Fitting a minibinder to integration host factor alpha

A phenylalanine sits on a helix of integration host factor subunit alpha, just where several helices of an 85-residue minibinder converge. This target, from Pseudomonadota, is one half of a protein that bends bacterial DNA. Every structure here is computed, and every effect on binding comes from how a predictive model scores the interface, with nothing measured in the lab.

The target sequence: MTLTKKELAQNLSDQTELSLADAKKFVDLFFDTIKEQLNSGKTVKLSGFGTFDIVQTKERVGRNPKTMEEFPIPSKRKVKFTVSPKVKKSIN

The starting binder: ALPGESDEADVDRYLDLALAGGSPVMMRRFLRVGRVKKRLKEEAEVDDSPASRRRRKAELVEALLEVLAPEHRELAERIADRHMA

This is the structural model for those sequences.
């Protein structure tokens, strides 16, 4: 069974006596703050779950392999997620 | 294909995929944080002084660090501040 933010909030409400509204607010706040951290260029590790890393690509020249035409590829920030070995067991 | 630019949509997609992958460990840690939050909310109803807020923030930060890695104290403090604001 896949876990969603809704299911996480429902489980928090069911098992911790938080209202569903409070649980949803916390889950949203938690993940929104993590998203902001990543967007500012900092890594985030969720212990026992995985690591979100930020990788800055360098500006470079790309080439169409069929026409050999060259074009610039601008620098970009990318998010890379590495899954914890513990999560791999849960998924399989 | 060309590399995509990192943005909020890409982050949301990875967070959703990570949650969909499911981790019993992560769920248990979130439940522990939830129990701490419930207790601290009840304590705030009795005493919402600045000293009480500082102690409650410190407890929430420690609980959050069990979900986050210990090196993310600043991030945990930001989450706690937003939650308690």
């Amino acid at each position: 069974m896949t876990l969603t933010k809704k299911e996480l909030a429902q489980n928090l409400s069911d098992q911790t006596e938080l209202s569903l509204a409070d649980a949803k607010k916390f889950v949203d706040l938690f993940f929104d703050t993590i998203k902001e951290q990543l967007n500012s260029g900092k890594t985030v590790k969720l212990s026992g779950f995985g690591t979100f890393d930020i990788v800055q690509t360098k500006e470079r020249v790309g080439r169409n392999p069929k026409t050999m035409e060259e074009f610039p590829i601008p620098s970009k920030r990318k998010v890379k997620f590495t899954v914890s070995p513990k999560v791999k067991k849960s998924i399989n | 294909a060309l590399p995509g630019e990192s943005d909020e949509a890409d982050v949301d997609r990875y967070l959703d995929l990570a949650l969909a992958g499911g981790s019993p460990v992560m769920m248990r840690r979130f439940l522990r944080v939830g129990r701490v939050k419930k207790r601290l909310k009840e304590e705030a109803e009795v005493d919402d002084s600045p000293a009480s807020r500082r102690r409650r923030k410190a407890e929430l930060v420690e609980a959050l660090l069990e979900v986050l890695a210990p090196e993310h104290r600043e991030l945990a403090e930001r989450i706690a501040d937003r939650h308690m604001a």

That phenylalanine is target F30, part of a hydrophobic surface that also includes F26, F31, F49 and F52. Each mutant below makes one swap in the binder and is compared with the current lead, which at first is the starting design.

What does D10→T do in the binder's first helix, where the aspartate has no lasting contact with the target?

Prediction: The mutant ties with the starting design by the score, and the swap is left behind. The threonine rests against target V79, but binder Y14 loses V79 and binder M26 loses target L46. The gain and the losses may cancel.

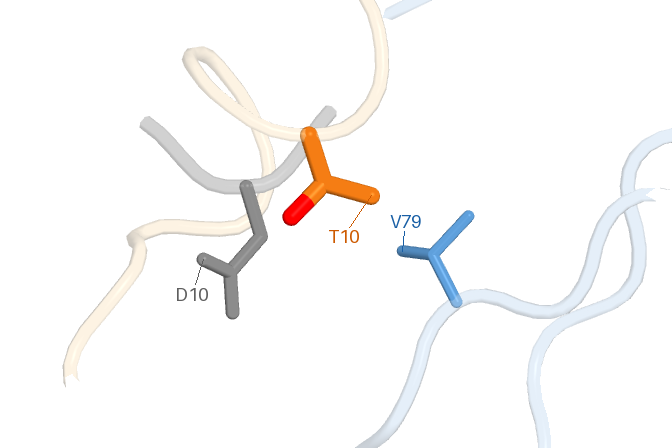
D10→T beside target V79, with the old side chain in gray, the new one in orange and the target's residues in blue. In every panel, a dashed line is a polar contact in that particular model; only those that persist from model to model count as bonds in the text.

How does K37→I fare in the second helix, where the lysine lies against target L18 and F26?

Prediction: Predicted affinity is higher, and this mutant becomes the current lead. Isoleucine touches the same residues, while binder S23 loses contact with target F49. A leucine and a phenylalanine offer little to a charged group, so a compact hydrocarbon probably suits them better than lysine does.

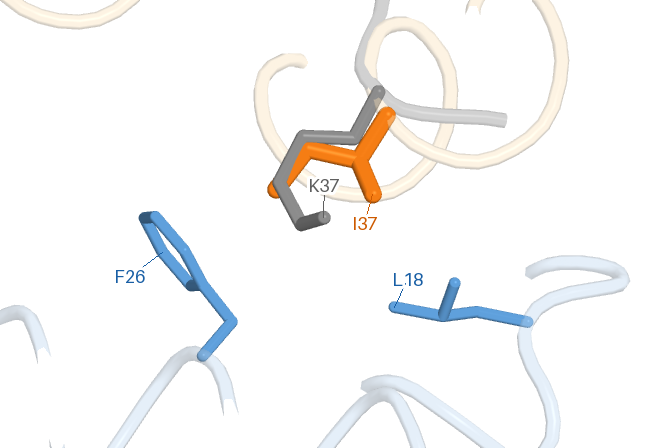
K37→I with target L18 and F26.

Binder L15, in the first helix, sits against target F31 and F52. What comes of L15→M?

Prediction: Predicted affinity is about the same, so leucine stays. Methionine keeps both aromatic partners and also reaches target I34. Either hydrophobic side chain seems to fill this space adequately.

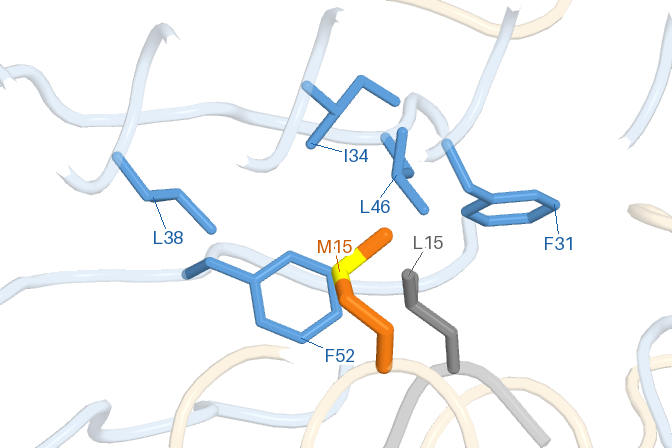
L15→M among target F31, I34, L38, L46 and F52.

In the third helix, binder V67 touches target F30 and forms a backbone-to-backbone hydrogen bond with target S47. Does V67→L change anything?

Prediction: The two designs are level by the score, and valine is retained. Leucine makes the same contacts. The hydrogen bond uses no side-chain atoms, and the extra carbon apparently adds little against the ring.

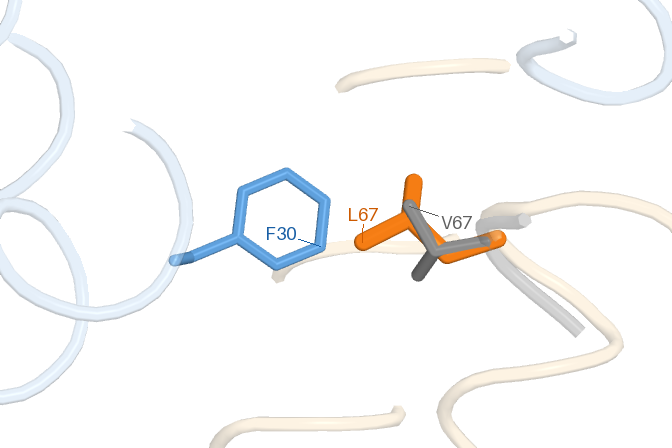
V67→L next to target F30.

What about R29→S in the second helix, where the arginine donates a hydrogen bond to the backbone of target S47?

Prediction: There is no clear shift in predicted affinity, and the current lead stands. Serine has no persistent contact with the target. The arginine's bond may be worth little, as is common where water can serve as an alternative partner.

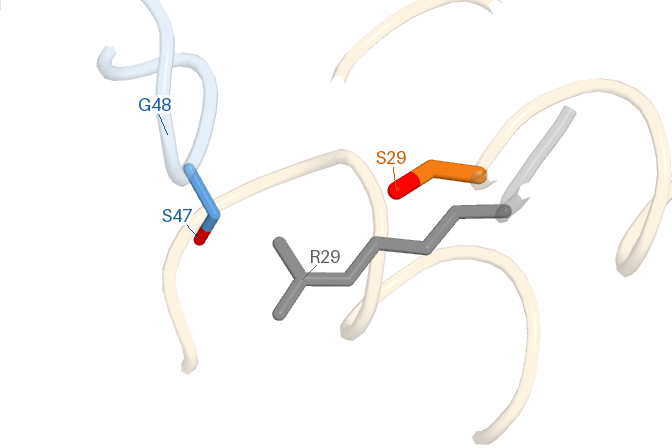
R29→S near target S47 and G48.

Binder H83, in the fourth helix, only grazes target F26 and L29. What happens with H83→V?

Prediction: The mutant is comparable by the score and is not kept. Valine brushes target K25, F26 and L29, and binder K41 now packs against target D22. Position 83 is probably too peripheral for this swap to matter.

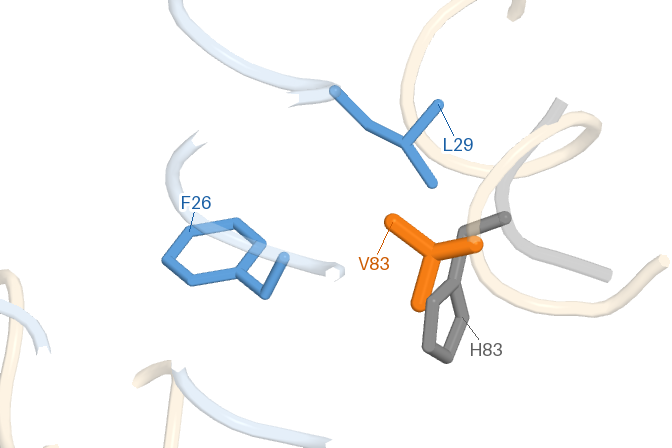
H83→V with target F26 and L29.

How does the binder take L31→K, at a second-helix position that leans on target L12 and Q15?

Prediction: Predicted affinity holds steady, and leucine remains. Lysine leaves L12, hydrogen bonds to Q15 and lies along target Q15 and T16. Elsewhere, binder F30 picks up target L12, binder D16 meets target L3 and T4, and binder E42 is no longer close to the like charge of target E17. The new contacts may simply compensate for the leucine's lost packing.

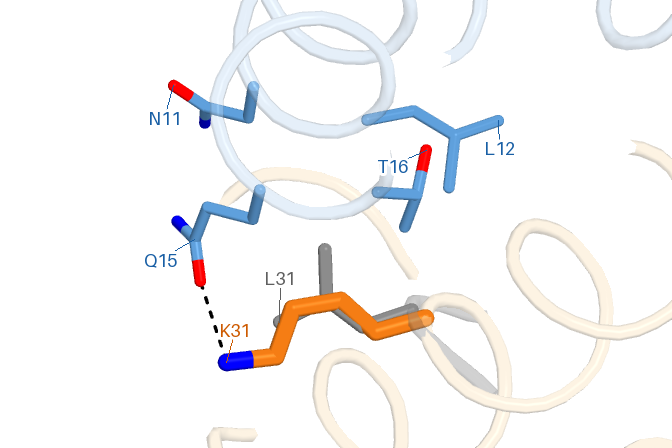
L31→K among target N11, L12, Q15 and T16.

Binder Y14, in the first helix, packs against target F52 and F81. What is the effect of Y14→M?

Prediction: Neither design is clearly superior by the score, so tyrosine stays. Methionine keeps F81 and exchanges F52 for target V79. An aromatic ring does not appear essential here, even beside aromatic partners.

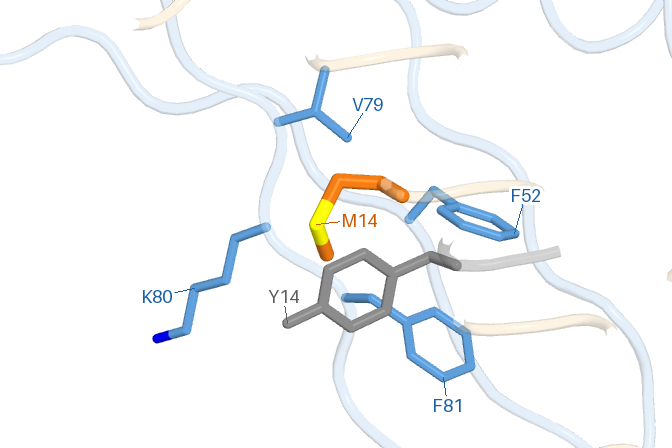
Y14→M with target F52, V79, K80 and F81.

Back in the second helix, binder I37 contacts target L18 and F26. How does I37→L compare?

Prediction: Predicted affinity is essentially unchanged, and isoleucine carries on. Leucine covers the same pair, while binder I79 and H83 gain contact with target F26. The two isomers share size and hydrophobicity, which seem to matter more here than where the chain branches.

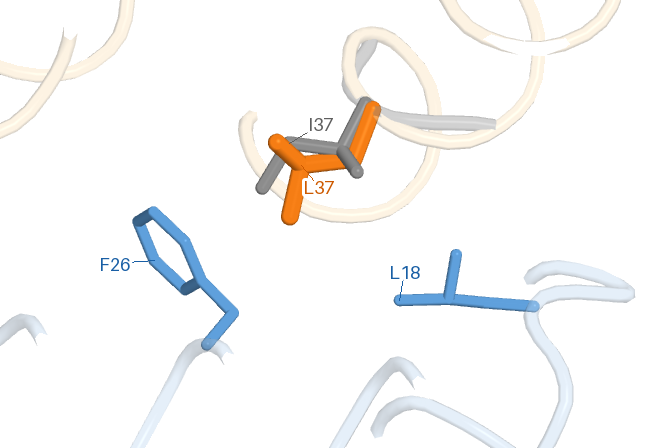
I37→L with target L18 and F26.

What follows from D16→L in the first helix, where the aspartate only skims target L3, T4 and K5?

Prediction: This mutant is superior by the score and becomes the current lead, carrying both L16 and I37. Leucine settles against target L3, T4, K5, L8 and F31. Its neighbors adjust too: binder D12 gains target F31, and binder L15 gains target I34 and L46. Meanwhile binder L19 loses target L3, and binder M27 loses target L8 and N11. The likely benefit is that a nonpolar side chain can enter a largely greasy corner where a carboxylate would be costly to bury.

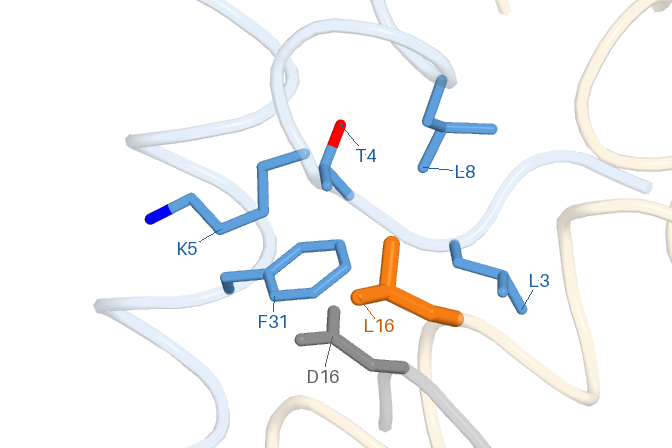
D16→L among target L3, T4, K5, L8 and F31.

Binder M26, in the second helix, touches target L46. Where does M26→Q leave the design?

Prediction: It comes out about even by the score, and methionine is kept. Glutamine makes only glancing contact with target L46, S47 and F49, and binder R29 loses its hydrogen bond to the S47 backbone. Neither the packing nor that bond seems decisive, in agreement with R29→S.

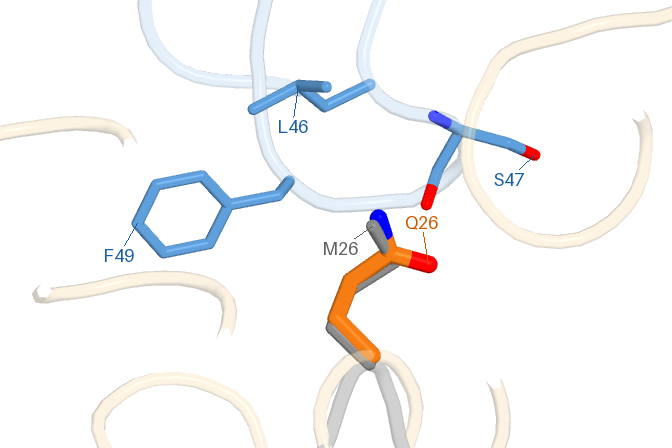
M26→Q near target L46, S47 and F49.

What does I37→Y do at the second-helix position that faces target L18 and F26?

Prediction: Predicted affinity is lower, so the current lead keeps isoleucine. Tyrosine still touches both residues, but binder I79 loses target F26, while binder H83 hydrogen bonds to the F26 backbone and meets target L29. The bulky ring may disturb how the fourth helix packs. Taken with lysine and leucine, this suggests a preference for a medium-sized aliphatic side chain.

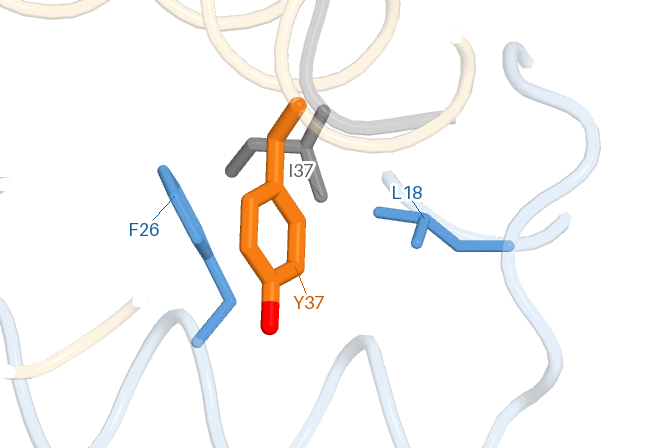
I37→Y with target L18 and F26.

Next door, binder K38 lies against target E17 and L18. What happens when K38→E reverses its charge?

Prediction: The mutant is on a par with the current lead by the score and is set aside. Glutamate keeps both contacts and hydrogen bonds to the E17 backbone, but it also brings its negative charge near that of E17. Binder R35 loses target T16. The added bond may offset these costs, or solvent may soften the repulsion.

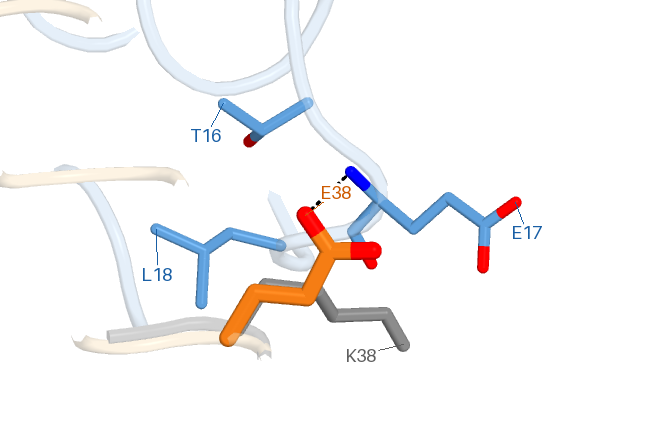
K38→E beside target T16, E17 and L18.

With L16 and I37 in place, binder D10 in the first helix still has no stable partner on the target. How does D10→T fare in this setting?

Prediction: Predicted affinity is higher, and T10 joins the current lead. The threonine itself only brushes target F52. Nearby, binder D7 now packs against target K78 and V79 and hydrogen bonds to the V79 backbone, while binder L19 loses target F31. The benefit may be indirect, through better seating of the start of the helix against the target strand. The same swap is neutral in the starting design, so its value appears to depend on the rest of the binder.

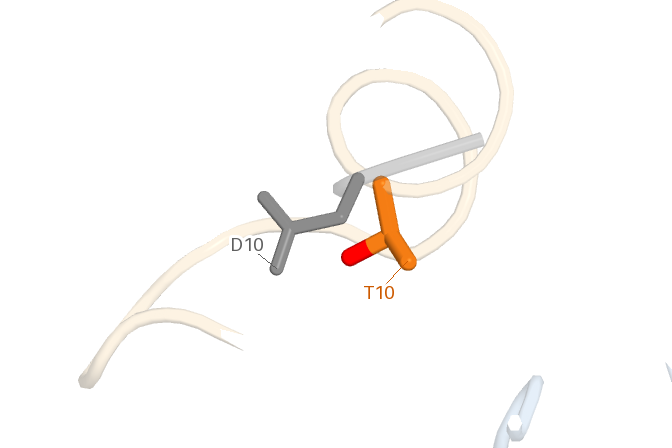
D10→T, with no target residue near enough to be drawn.

Binder L16, in the first helix, contacts target L3, T4, K5, L8 and F31. What is the result of L16→V?

Prediction: The designs are similar by the score, and leucine stays. Valine falls short of L8 but keeps the other partners. The advantage over aspartate therefore seems to come from nonpolar packing in this corner, with the reach to L8 optional.

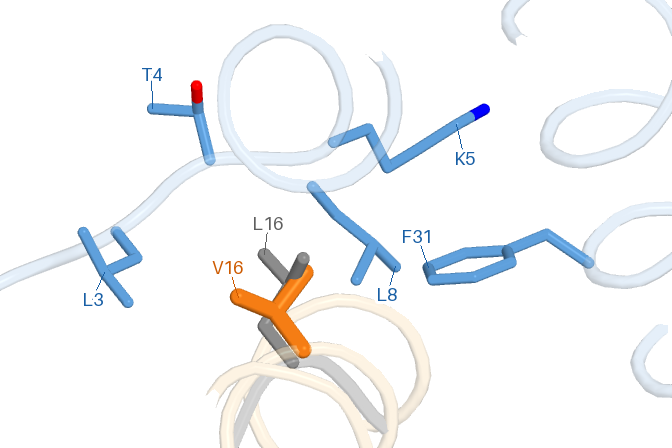
L16→V among target L3, T4, K5, L8 and F31.

One turn away, binder D12 touches target F31 and forms a salt bridge with target K35. What does D12→E bring?

Prediction: Predicted affinity stays about where it is, and aspartate is retained. The longer glutamate forms salt bridges with target K5 and K35 and packs against F31 and K35, while binder V11 loses K35. An added surface salt bridge may do little more than repay the cost of shedding water and ordering flexible side chains.

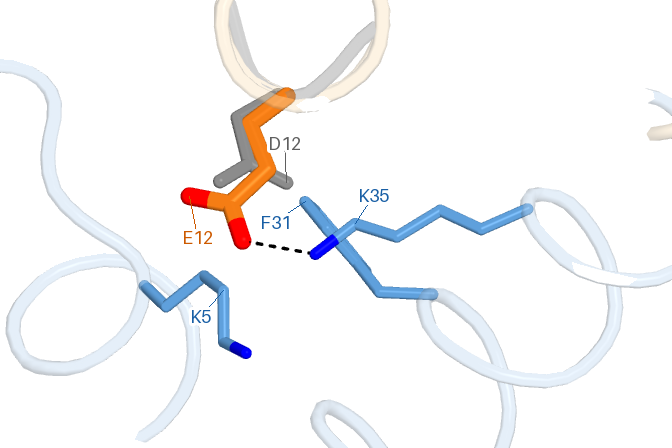
D12→E with target K5, F31 and K35.

How does Y14→N do in the first helix, where the tyrosine rests on target F52 and F81?

Prediction: The mutant roughly matches the current lead by the score and is not adopted. Asparagine touches both rings despite being small and polar. Together with Y14→M, this suggests a tolerant position.

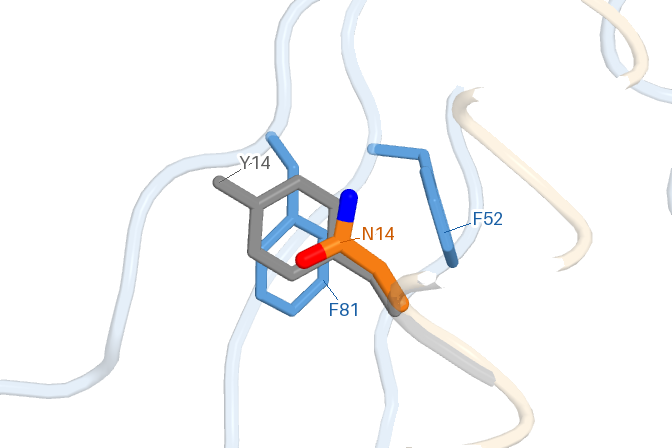
Y14→N with target F52 and F81.

The best design overall carries D10→T, D16→L and K37→I. It is far superior to the start by the score, and its interface is predicted with confidence.

Its sequence: ALPGESDEATVDRYLLLALAGGSPVMMRRFLRVGRVIKRLKEEAEVDDSPASRRRRKAELVEALLEVLAPEHRELAERIADRHMA

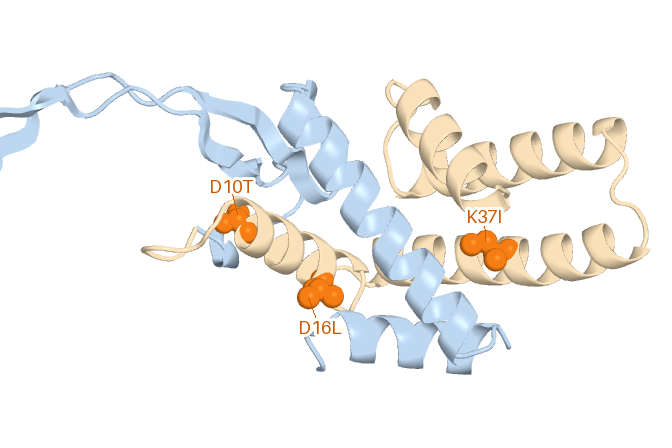
The final complex, with the target in pale blue, the binder in pale orange and the side chains that differ from the start as orange spheres.

For this target, the predictions favor nonpolar side chains of modest size at two binder positions. Position 37 does best with isoleucine or leucine against target L18 and F26, and position 16 with leucine or valine against the target's N-terminal residues and F31. With both filled, threonine is favored over aspartate at position 10, perhaps because it helps binder D7 meet the strand at target V79.

The rest of the modelled core has binder V11 and L15 against target F52 and its neighbors, and binder F30, L64 and I79 around target F30. Polar links join binder D12 to target K35, K41 to target D22, H72 to the backbone of target K45 and R82 to target E36. Most of these positions are not varied here, so their importance is inferred from the structure. Binder positions 12, 14, 15, 26, 29, 31, 38, 67 and 83 accept the alternatives tried, and an extra hydrogen bond or salt bridge among them brings no clear predicted gain. What the predictions advise against is a charge facing the hydrophobic patches, as with aspartate at 16 or lysine at 37, and a side chain as bulky as tyrosine at 37.